The target is a glutaredoxin from Actinomycetota.

Target sequence: MRDGSVMEIVLLSQDHCKWCDDAKAILERITPAYPASFVVVDLDSAAGRELAARGGVLFPPGLFIDGDLFSYGRLSQRKLARELDQQLSNRDQR

Starting antibody Fv, numbered sequentially along each chain: VH: EVQLVESGGGLVQPGGSLRLSCAASGYTFTDYFIHWVRQAPGKGLEWVGYNDPKTGTTNYNEKFKGRFTISSDKSKNTAYLQMNSLRAEDTAVYYCSRLTPFGGFAYWGQGTLVTVSS VL: DIQMTQSPSSLSASVGDRVTITCRASQATDGLLAWYQQKPGKAPKLLIYSVSSLQTGVPSRFSGSGSGTDFTLTISSLQPEDFATYYCQESSRLPITFGQGTKVEIK

Predicted structure:
């Protein structure tokens, strides 16, 4: 079956984190143009601690696409859009 | 396919000790934490804690700290739950499980029953 | 700790009924709420993650909704195989906590 599912993004975030707020704004702005959704995960939650450990996230925010680390620290909208475009291209090639 | 298989449950007297095992297969063992969750007969689910097989880092529900130790042996793809100073209220089915990036437990073993009774 | 309170504790319903189970968190959450089905003698089965996302292989009659402190699992048309106990689970903080369960009985 061809995978037409939504790309699932996790944003590892903390309270009082400007780069986290910026990352959330970027995600809100650009994900509607893609088959993508995101959830914000507290870095101190169980899932957050595990994702940070597995991905090697040293400081927030951390961003994961379909379970794989994309980046941590200050999020680049340009780099994210390029990655989402690539993910779509890979699915079409399957 | 991901498989988790618990073993080592049985009947034990109050104050006794028991070591449970969770044999993992079908994935790279060090890539995921192993969690333990228990369920007393007729009761709900209770999180015990986790171990990171890569680093040995653990976290415990405070209720069990000092009596239970979660560990793993990455050479054997196996996690362990060492339980000491057991009480009647520790009677439960004990599960090992893996947490998803979205905070849900998608993979469970079949569970192993621990009965603490005199 | 975030305490999760489910209601009702149990219910009886007929095949085809719409069933609604609620879960209330003691404080607002960040959307890491899951729902499980458990049948006697079996491990829990993940149904819903992230409040409303359907786990692979779960029938579409199951849905989740909610925000803040109030969350709902809905079974749109109850089937005989849906007889089980249902649990919500919150993991936005440690420790991970579960609701006390809702037993659904088929009449």
């Amino acid at each position: 079956m061809r995978d037409g599912s939504v790309m699932e993004i996790v944003l590892l975030s903390q309270d009082h984190c400007k780069w986290c707020d910026d990352a959330k704004a970027i995600l809100e702005r650009i994900t509607p143009a893609y088959p993508a959704s995101f959830v914000v995960v507290d870095l101190d939650s169980a899932a957050g601690r595990e994702l940070a450990a597995r991905g090697g996230v040293l400081f927030p925010p951390g961003l994961f696409i379909d379970g794989d680390l994309f980046s941590y620290g200050r999020l680049s909208q340009r780099k994210l859009a390029r990655e989402l475009d690539q993910q779509l291209s890979n699915r079409d090639q399957r | 396919e991901v498989q988790l298989v618990e073993s080592g449950g049985g009947l034990v007297q109050p104050g006794g000790s028991l070591r449970l095992s969770c044999a993992a297969s079908g994935y790279t063992f060090t890539d995921y934490f192993i969690h333990w969750v228990r369920q007393a007969p007729g009761k709900g689910l209770e999180w015990v804690g986790y171990n990171d097989p890569k680093t040995g880092t653990t976290n415990y529900n405070e209720k069990f700290k000092g009596r239970f130790t979660i560990s793993s042996d990455k050479s054997k793809n196996t996690a362990y739950l060492q339980m000491n100073s057991l009480r009647a209220e520790d009677t439960a089915v004990y599960y090992c499980s893996r947490l998803t990036p979205f905070g849900g437990f998608a993979y469970w073993g079949q569970g192993t029953l621990v009965t603490v009774s005199s | 700790d975030i305490q999760m309170t489910q209601s009702p504790s149990s219910l009886s319903a007929s095949v085809g009924d719409r069933v609604t189970i609620t879960c209330r968190a003691s404080q607002a959450t960040d959307g890491l709420l899951a729902w499980y089905q458990q049948k006697p003698g079996k491990a829990p089965k993940l149904l819903i993650y992230s409040v409303s996302s359907l786990q692979t292989g779960v029938p579409s009659r199951f849905s989740g909704s909610g925000s803040g402190t109030d969350f709902t699992l809905t079974i749109s048309s109850l089937q005989p195989e849906d007889f089980a106990t249902y649990y919500c689970q919150e993991s936005s903080r440690l420790p991970i906590t579960f609701g006390q369960g809702t037993k659904v009985e088929i009449k």

All structures here are predictions, and each mutation's effect is inferred from a computed assessment of the interface, not from measurement.

## Step 1: VH 102 and VL 94

With VH Phe102Leu in CDR-H3 and VL Leu94Asn in CDR-L3, the modelled interface improves, and the variant becomes the parent sequence. Leu102 keeps the phenylalanine's contact with target Glu8 but gives up Val10 and Val39. VL Leu94 lay against target Ala46 and Arg49, whereas Asn94 meets Ser45 and hydrogen-bonds to the Ala46 backbone, plausibly suiting this polar start of a helix. VH His35 gains a bond to target Glu50, and VH Trp47 and Tyr50 replace Leu99 against Ala46, although VL Tyr49 loses its bond to target Glu8.

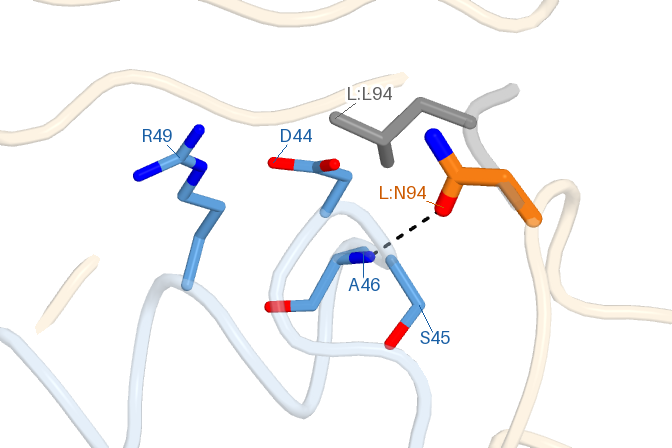
VL Leu94Asn beside target Asp44, Ser45, Ala46 and Arg49, with the old side chain gray, the new one orange and the target blue. Throughout, dashed lines are the polar contacts of just the one model drawn; a bond that most other predictions lack is treated as absent in the text.

## Step 2: VH 31 and 33, VL 92

VH Asp31Ser and Phe33Tyr in CDR-H1, with VL Ser92Asn in CDR-L3, score below the parent sequence. VH 31 only grazes target Arg54 either way, and VL Asn92 bonds to the backbone of target Val40 as well as Asp42. VH Tyr33 holds target Glu50 but loses Arg49 and Ala53, suggesting that the added hydroxyl fits poorly against this helix.

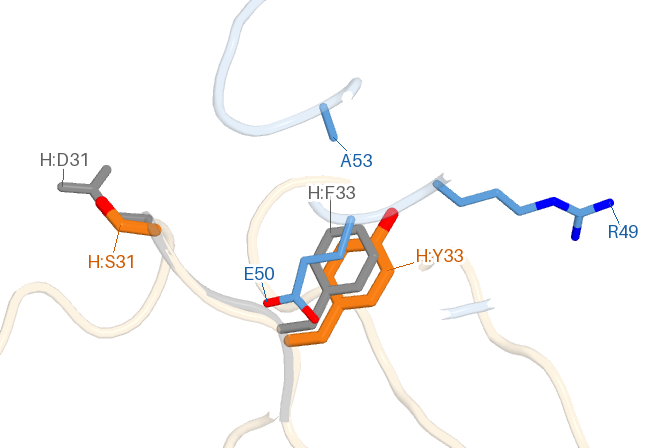
VH Phe33Tyr and Asp31Ser, with target Arg49, Glu50 and Ala53.

## Step 3: VH 101, VL 91 and 94

The modelled interface deteriorates sharply with VH Pro101Ser, VL Ser91Thr and VL Asn94Leu, and no reliable binding mode emerges. VH Pro101 and VL Ser91 made only slight contacts. Leucine at VL 94 cannot supply the side-chain bond to target Ala46, which is one possible cause.

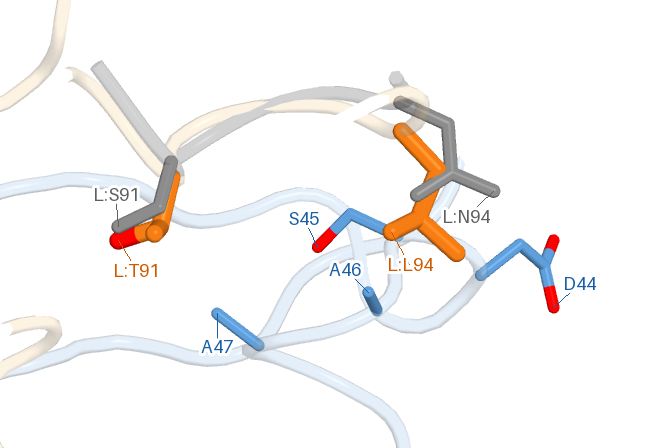
VL Asn94Leu and Ser91Thr laid onto the parent's pose, near target Asp44 to Ala47.

## Step 4: VH 33 and VL 49

Combining VH Phe33Gly with the framework mutation VL Tyr49Val scores far below the parent, leaving the pose uncertain. VL Tyr49 merely brushed target Glu8, so the likelier cost is removal of the VH ring that covered target Arg49, Glu50 and Ala53.

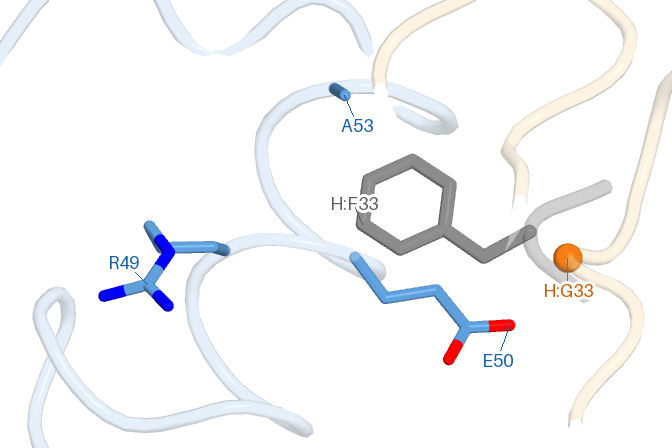
VH Phe33Gly beside target Arg49, Glu50 and Ala53.

## Step 5: VL 30 and 92

VL Asp30Asn in CDR-L1 and VL Ser92Tyr make the modelled interface deteriorate markedly. VL 30 stays marginal to target Val39 and Val40. Tyr92 rests on target Asp42 without serine's main-chain hydrogen bond, and VL Asn94 loses target Ser45 and Ala46. The bulky ring may displace CDR-L3, outweighing renewed contacts with target Glu8 and Val10.

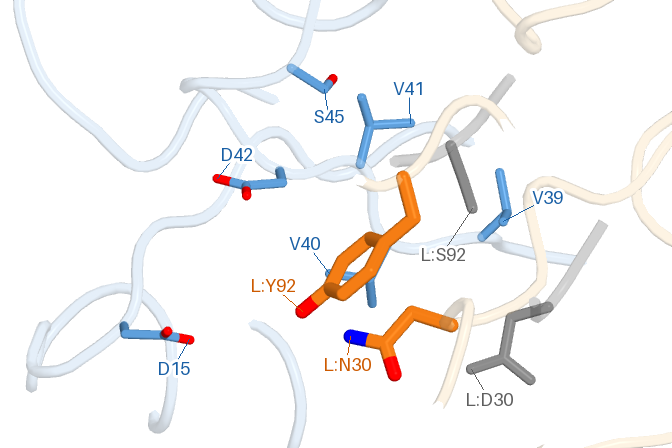
VL Ser92Tyr and Asp30Asn, with target Val39 to Asp42 and Ser45.

## Step 6: VH 31, VL 31 and 92

A variant carrying VH Asp31Phe, VL Gly31Asn and VL Ser92Asp scores far below the parent and cannot be placed with confidence. VL Asp92 would bring negative charge close to target Asp42, while Asn31 adds bulk where glycine skimmed target Val39. VH Phe31 also removes a charge near target Arg54, so several causes are possible.

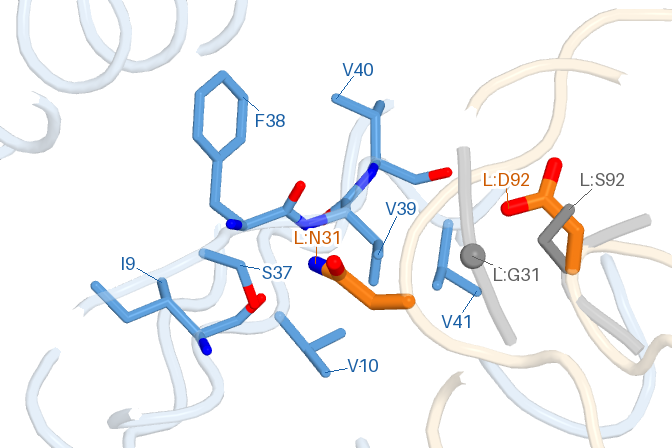
VL Ser92Asp and Gly31Asn laid onto the parent's pose, beside target Ser37 to Val41.

## Step 7: VH 33 and 35

Under VH Phe33Ile and His35Trp, both in CDR-H1, the modelled interface deteriorates severely, with no dependable pose. Both original residues engaged target Glu50. Branched isoleucine probably covers the helix less well than a flat ring, and tryptophan may be too large to reproduce histidine's hydrogen bond.

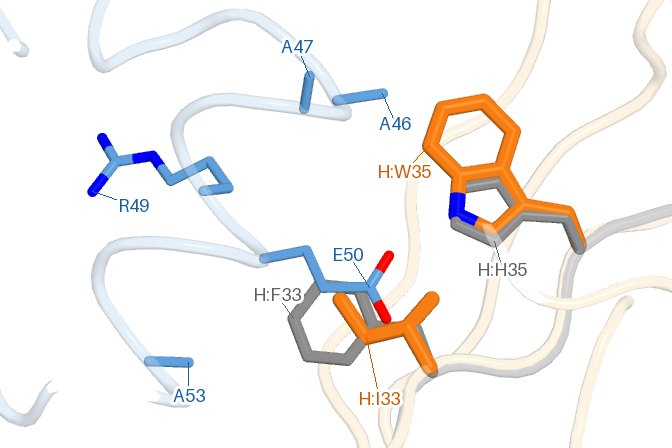
VH Phe33Ile and His35Trp laid onto the parent's pose, near target Ala46, Arg49, Glu50 and Ala53.

## Step 8: VH 57 and 101, VL 94

VH Thr57Ser in CDR-H2, VH Pro101Ser and VL Asn94Leu together score well below the parent, and the pose is unresolved. VH Thr57 had no stable target contact. The other mutations recur from step 3, implicating a more flexible CDR-H3, the lost bond to target Ala46, or both.

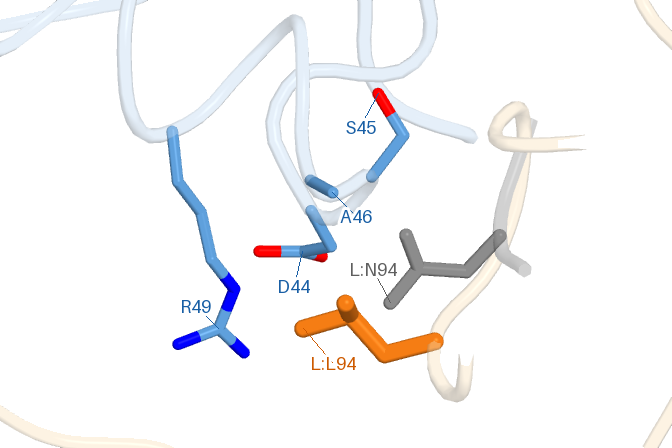
VL Asn94Leu beside target Asp44, Ser45, Ala46 and Arg49.

## Step 9: VH 50 and 102

With VH Tyr50Met in CDR-H2 and VH Leu102Gln, the modelled interface deteriorates greatly and no clear placement remains. Tyr50 sat against target Ala46, and Leu102 against Glu8. Their flexible replacements may give less well-defined packing surfaces.

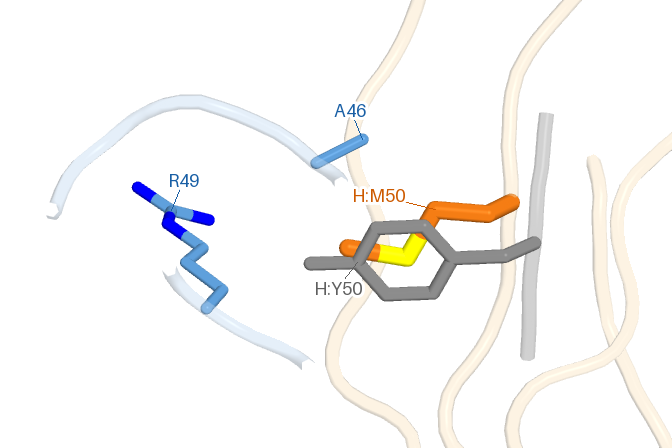
VH Tyr50Met near target Ala46 and Arg49.

## Step 10: VL 31 and 94

The pair VL Gly31Asp and Asn94Leu scores far below the parent, without a trustworthy pose. Asp31 places a charge near hydrophobic target Val39, and Leu94 again forfeits the bond to Ala46. Every return to leucine has fared badly, though always alongside other mutations.

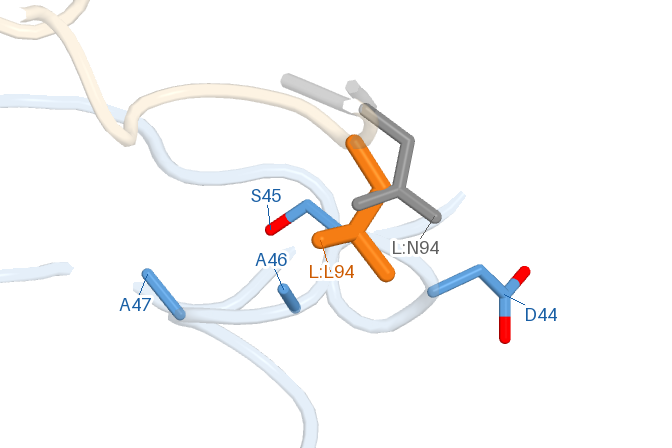
VL Asn94Leu laid onto the parent's pose, beside target Asp44 to Ala47.

## Step 11: VH 101 and VL 49

VH Pro101Phe with VL Tyr49Asp scores above the parent and replaces it. Proline only skirted target Leu51, Arg54 and Gly67, whereas phenylalanine reaches across Glu8, Val10, Asp66 and Gly67. VL Asp49 makes no persistent contact, so the ring's broad coverage of strand and loop is the likelier source of the gain.

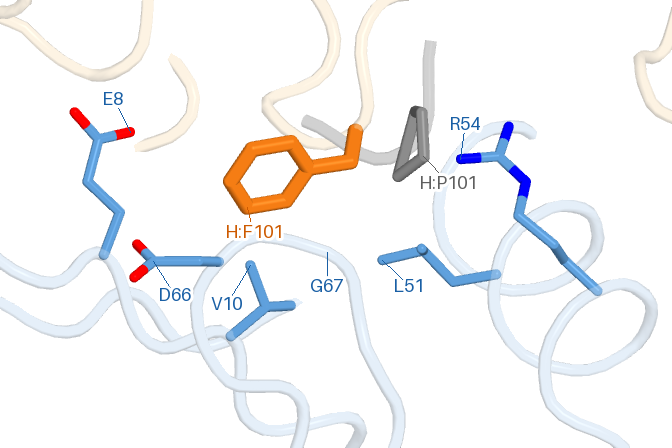
VH Pro101Phe among target Glu8, Val10, Leu51, Arg54, Asp66 and Gly67.

## Step 12: VL 54 and 92

Following VL Leu54Lys in CDR-L2 and VL Ser92Asn, the modelled interface improves, and both are carried forward. Asn92 bonds to the backbone of target Val40 and Asp42, where serine held only Asp42; a neutral amide suits such a strand edge. VL Lys54 only approaches target Met1 and Arg2, but VL Ser53 now bonds to Arg2 and Thr56 to Met1. Asn92 made the same bonds in step 2, suggesting that the loss there arose in VH.

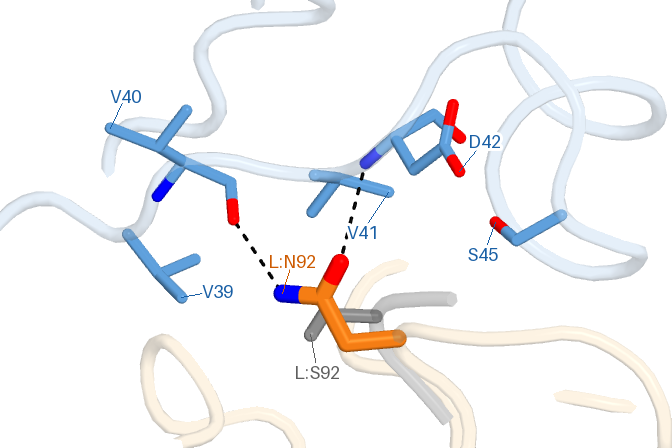
VL Ser92Asn along target Val39 to Asp42 and Ser45.

## Step 13: VH 101 and 103, VL 32

VH Phe101Ile, VH Gly103Arg and VL Leu32Ile score far below the parent. VL Ile32 preserves contact with target Val39 and Val41, and VH Arg103 presses on target Ala47, which glycine hardly reached. VH Ile101 trades the ring's patch around target Val10 for Leu51 and Arg54. That shift, or crowding by arginine, may explain the loss.

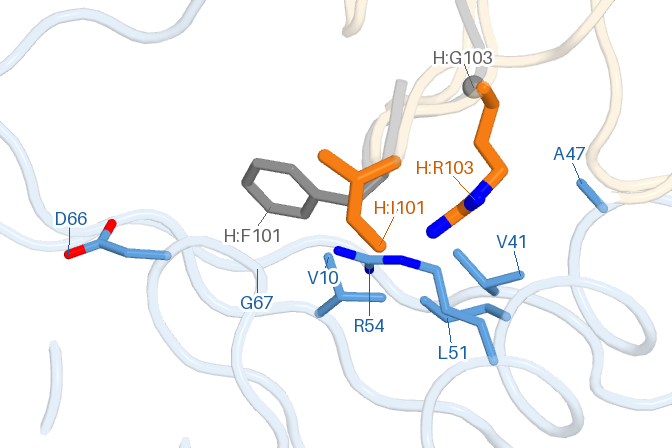
VH Phe101Ile and Gly103Arg, with target Val10, Ala47, Leu51, Arg54, Asp66 and Gly67.

## Step 14: VL 32 and 92

The modelled interface deteriorates steeply with VL Leu32Lys and Asn92Asp, and the complex has no well-supported pose. Lysine would set a charge against target Val39 and Val41, where leucine matched their hydrophobicity. Aspartate loses the amide's hydrogen-bond donor and may repel target Asp42.

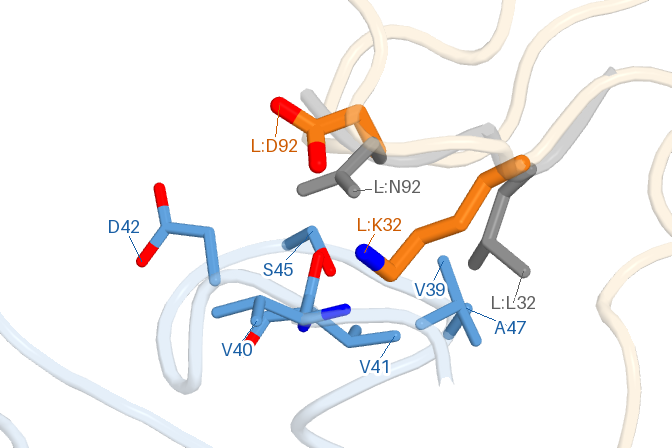
VL Leu32Lys and Asn92Asp laid onto the parent's pose, along target Val39 to Asp42.

## Step 15: VH 57, VL 55 and 93

VH Thr57Ser, VL Gln55Tyr and VL Arg93Ile score above the parent, giving a new parent sequence. VH Ser57 stays clear of the target, and VL Ile93 brushes target Ser45, losing arginine's slight contact with Asp42. In CDR-L2, Tyr55 lies against target Arg2, which glutamine scarcely touched, and an aromatic face is a plausible partner for that cation. VH Thr100 also bonds to Arg2 and VL Asn92 contacts target Val41, although VL Thr56 loses its main-chain bond to target Met1.

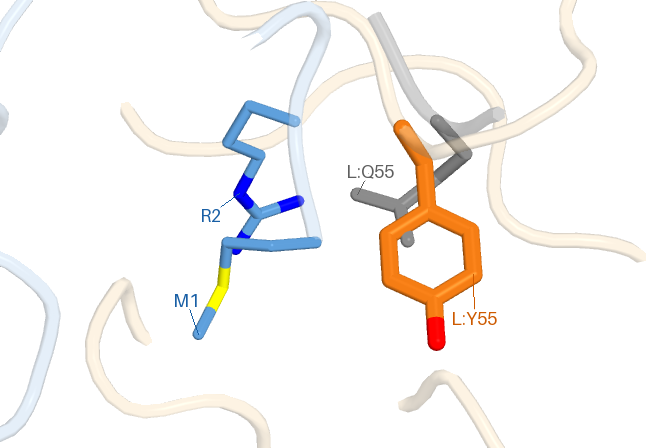
VL Gln55Tyr beside target Met1 and Arg2.

## Step 16: VH 50, 99 and 100

With VH Tyr50Arg, Leu99Phe and Thr100Lys, the modelled interface deteriorates drastically and the pose becomes indeterminate. Tyr50 and Leu99 fitted against target Ala46 and Ala47, where a charge or extra bulk may be unwelcome. Lys100 would put a like charge beside target Arg2, threonine's former hydrogen-bond partner.

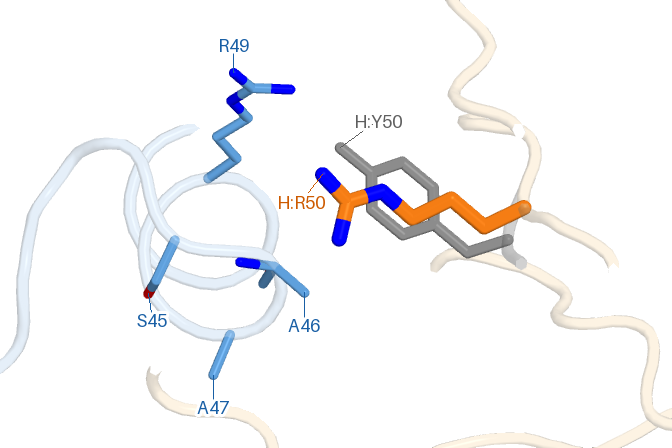
VH Tyr50Arg near target Ser45, Ala46, Ala47 and Arg49.

## The resulting design

The best design comes from step 15 and scores far above the start, with a confidently predicted interface. It carries VH Thr57Ser, Pro101Phe and Phe102Leu, and VL Tyr49Asp, Leu54Lys, Gln55Tyr, Ser92Asn, Arg93Ile and Leu94Asn.

Final sequence: VH: EVQLVESGGGLVQPGGSLRLSCAASGYTFTDYFIHWVRQAPGKGLEWVGYNDPKTGSTNYNEKFKGRFTISSDKSKNTAYLQMNSLRAEDTAVYYCSRLTFLGGFAYWGQGTLVTVSS VL: DIQMTQSPSSLSASVGDRVTITCRASQATDGLLAWYQQKPGKAPKLLIDSVSSKYTGVPSRFSGSGSGTDFTLTISSLQPEDFATYYCQESNINPITFGQGTKVEIK

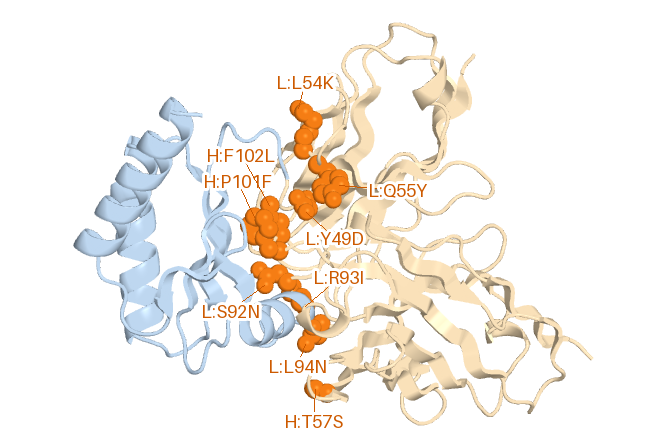
The final complex, with the target pale blue, the binder pale orange and side chains that differ from the start as orange spheres.

Although no mutation was tested alone, the predictions favor a consistent pattern. The target helix from Ala46 to Arg54 takes aromatic packing from VH Tyr32, Phe33, Trp47 and Tyr50, aliphatic packing from VH Leu99 and VL Ile96, and a bond from VH His35 to Glu50. The patch around target Val10 suits a ring at VH 101, and target Val39 and Val41 a hydrophobic residue at VL 32. The target backbone from Val40 to Ala46 suits neutral amides at VL 92 and 94. Target Arg2 is held by VL Tyr55, VH Thr100, VH Leu102 and a salt bridge from VL Asp49.

The predictions argue against replacing VH Phe33 or Tyr50, enlarging VL Gly31, putting aspartate or tyrosine at VL 92, returning leucine to VL 94, and placing positive charge against the target's valines or beside its Arg2.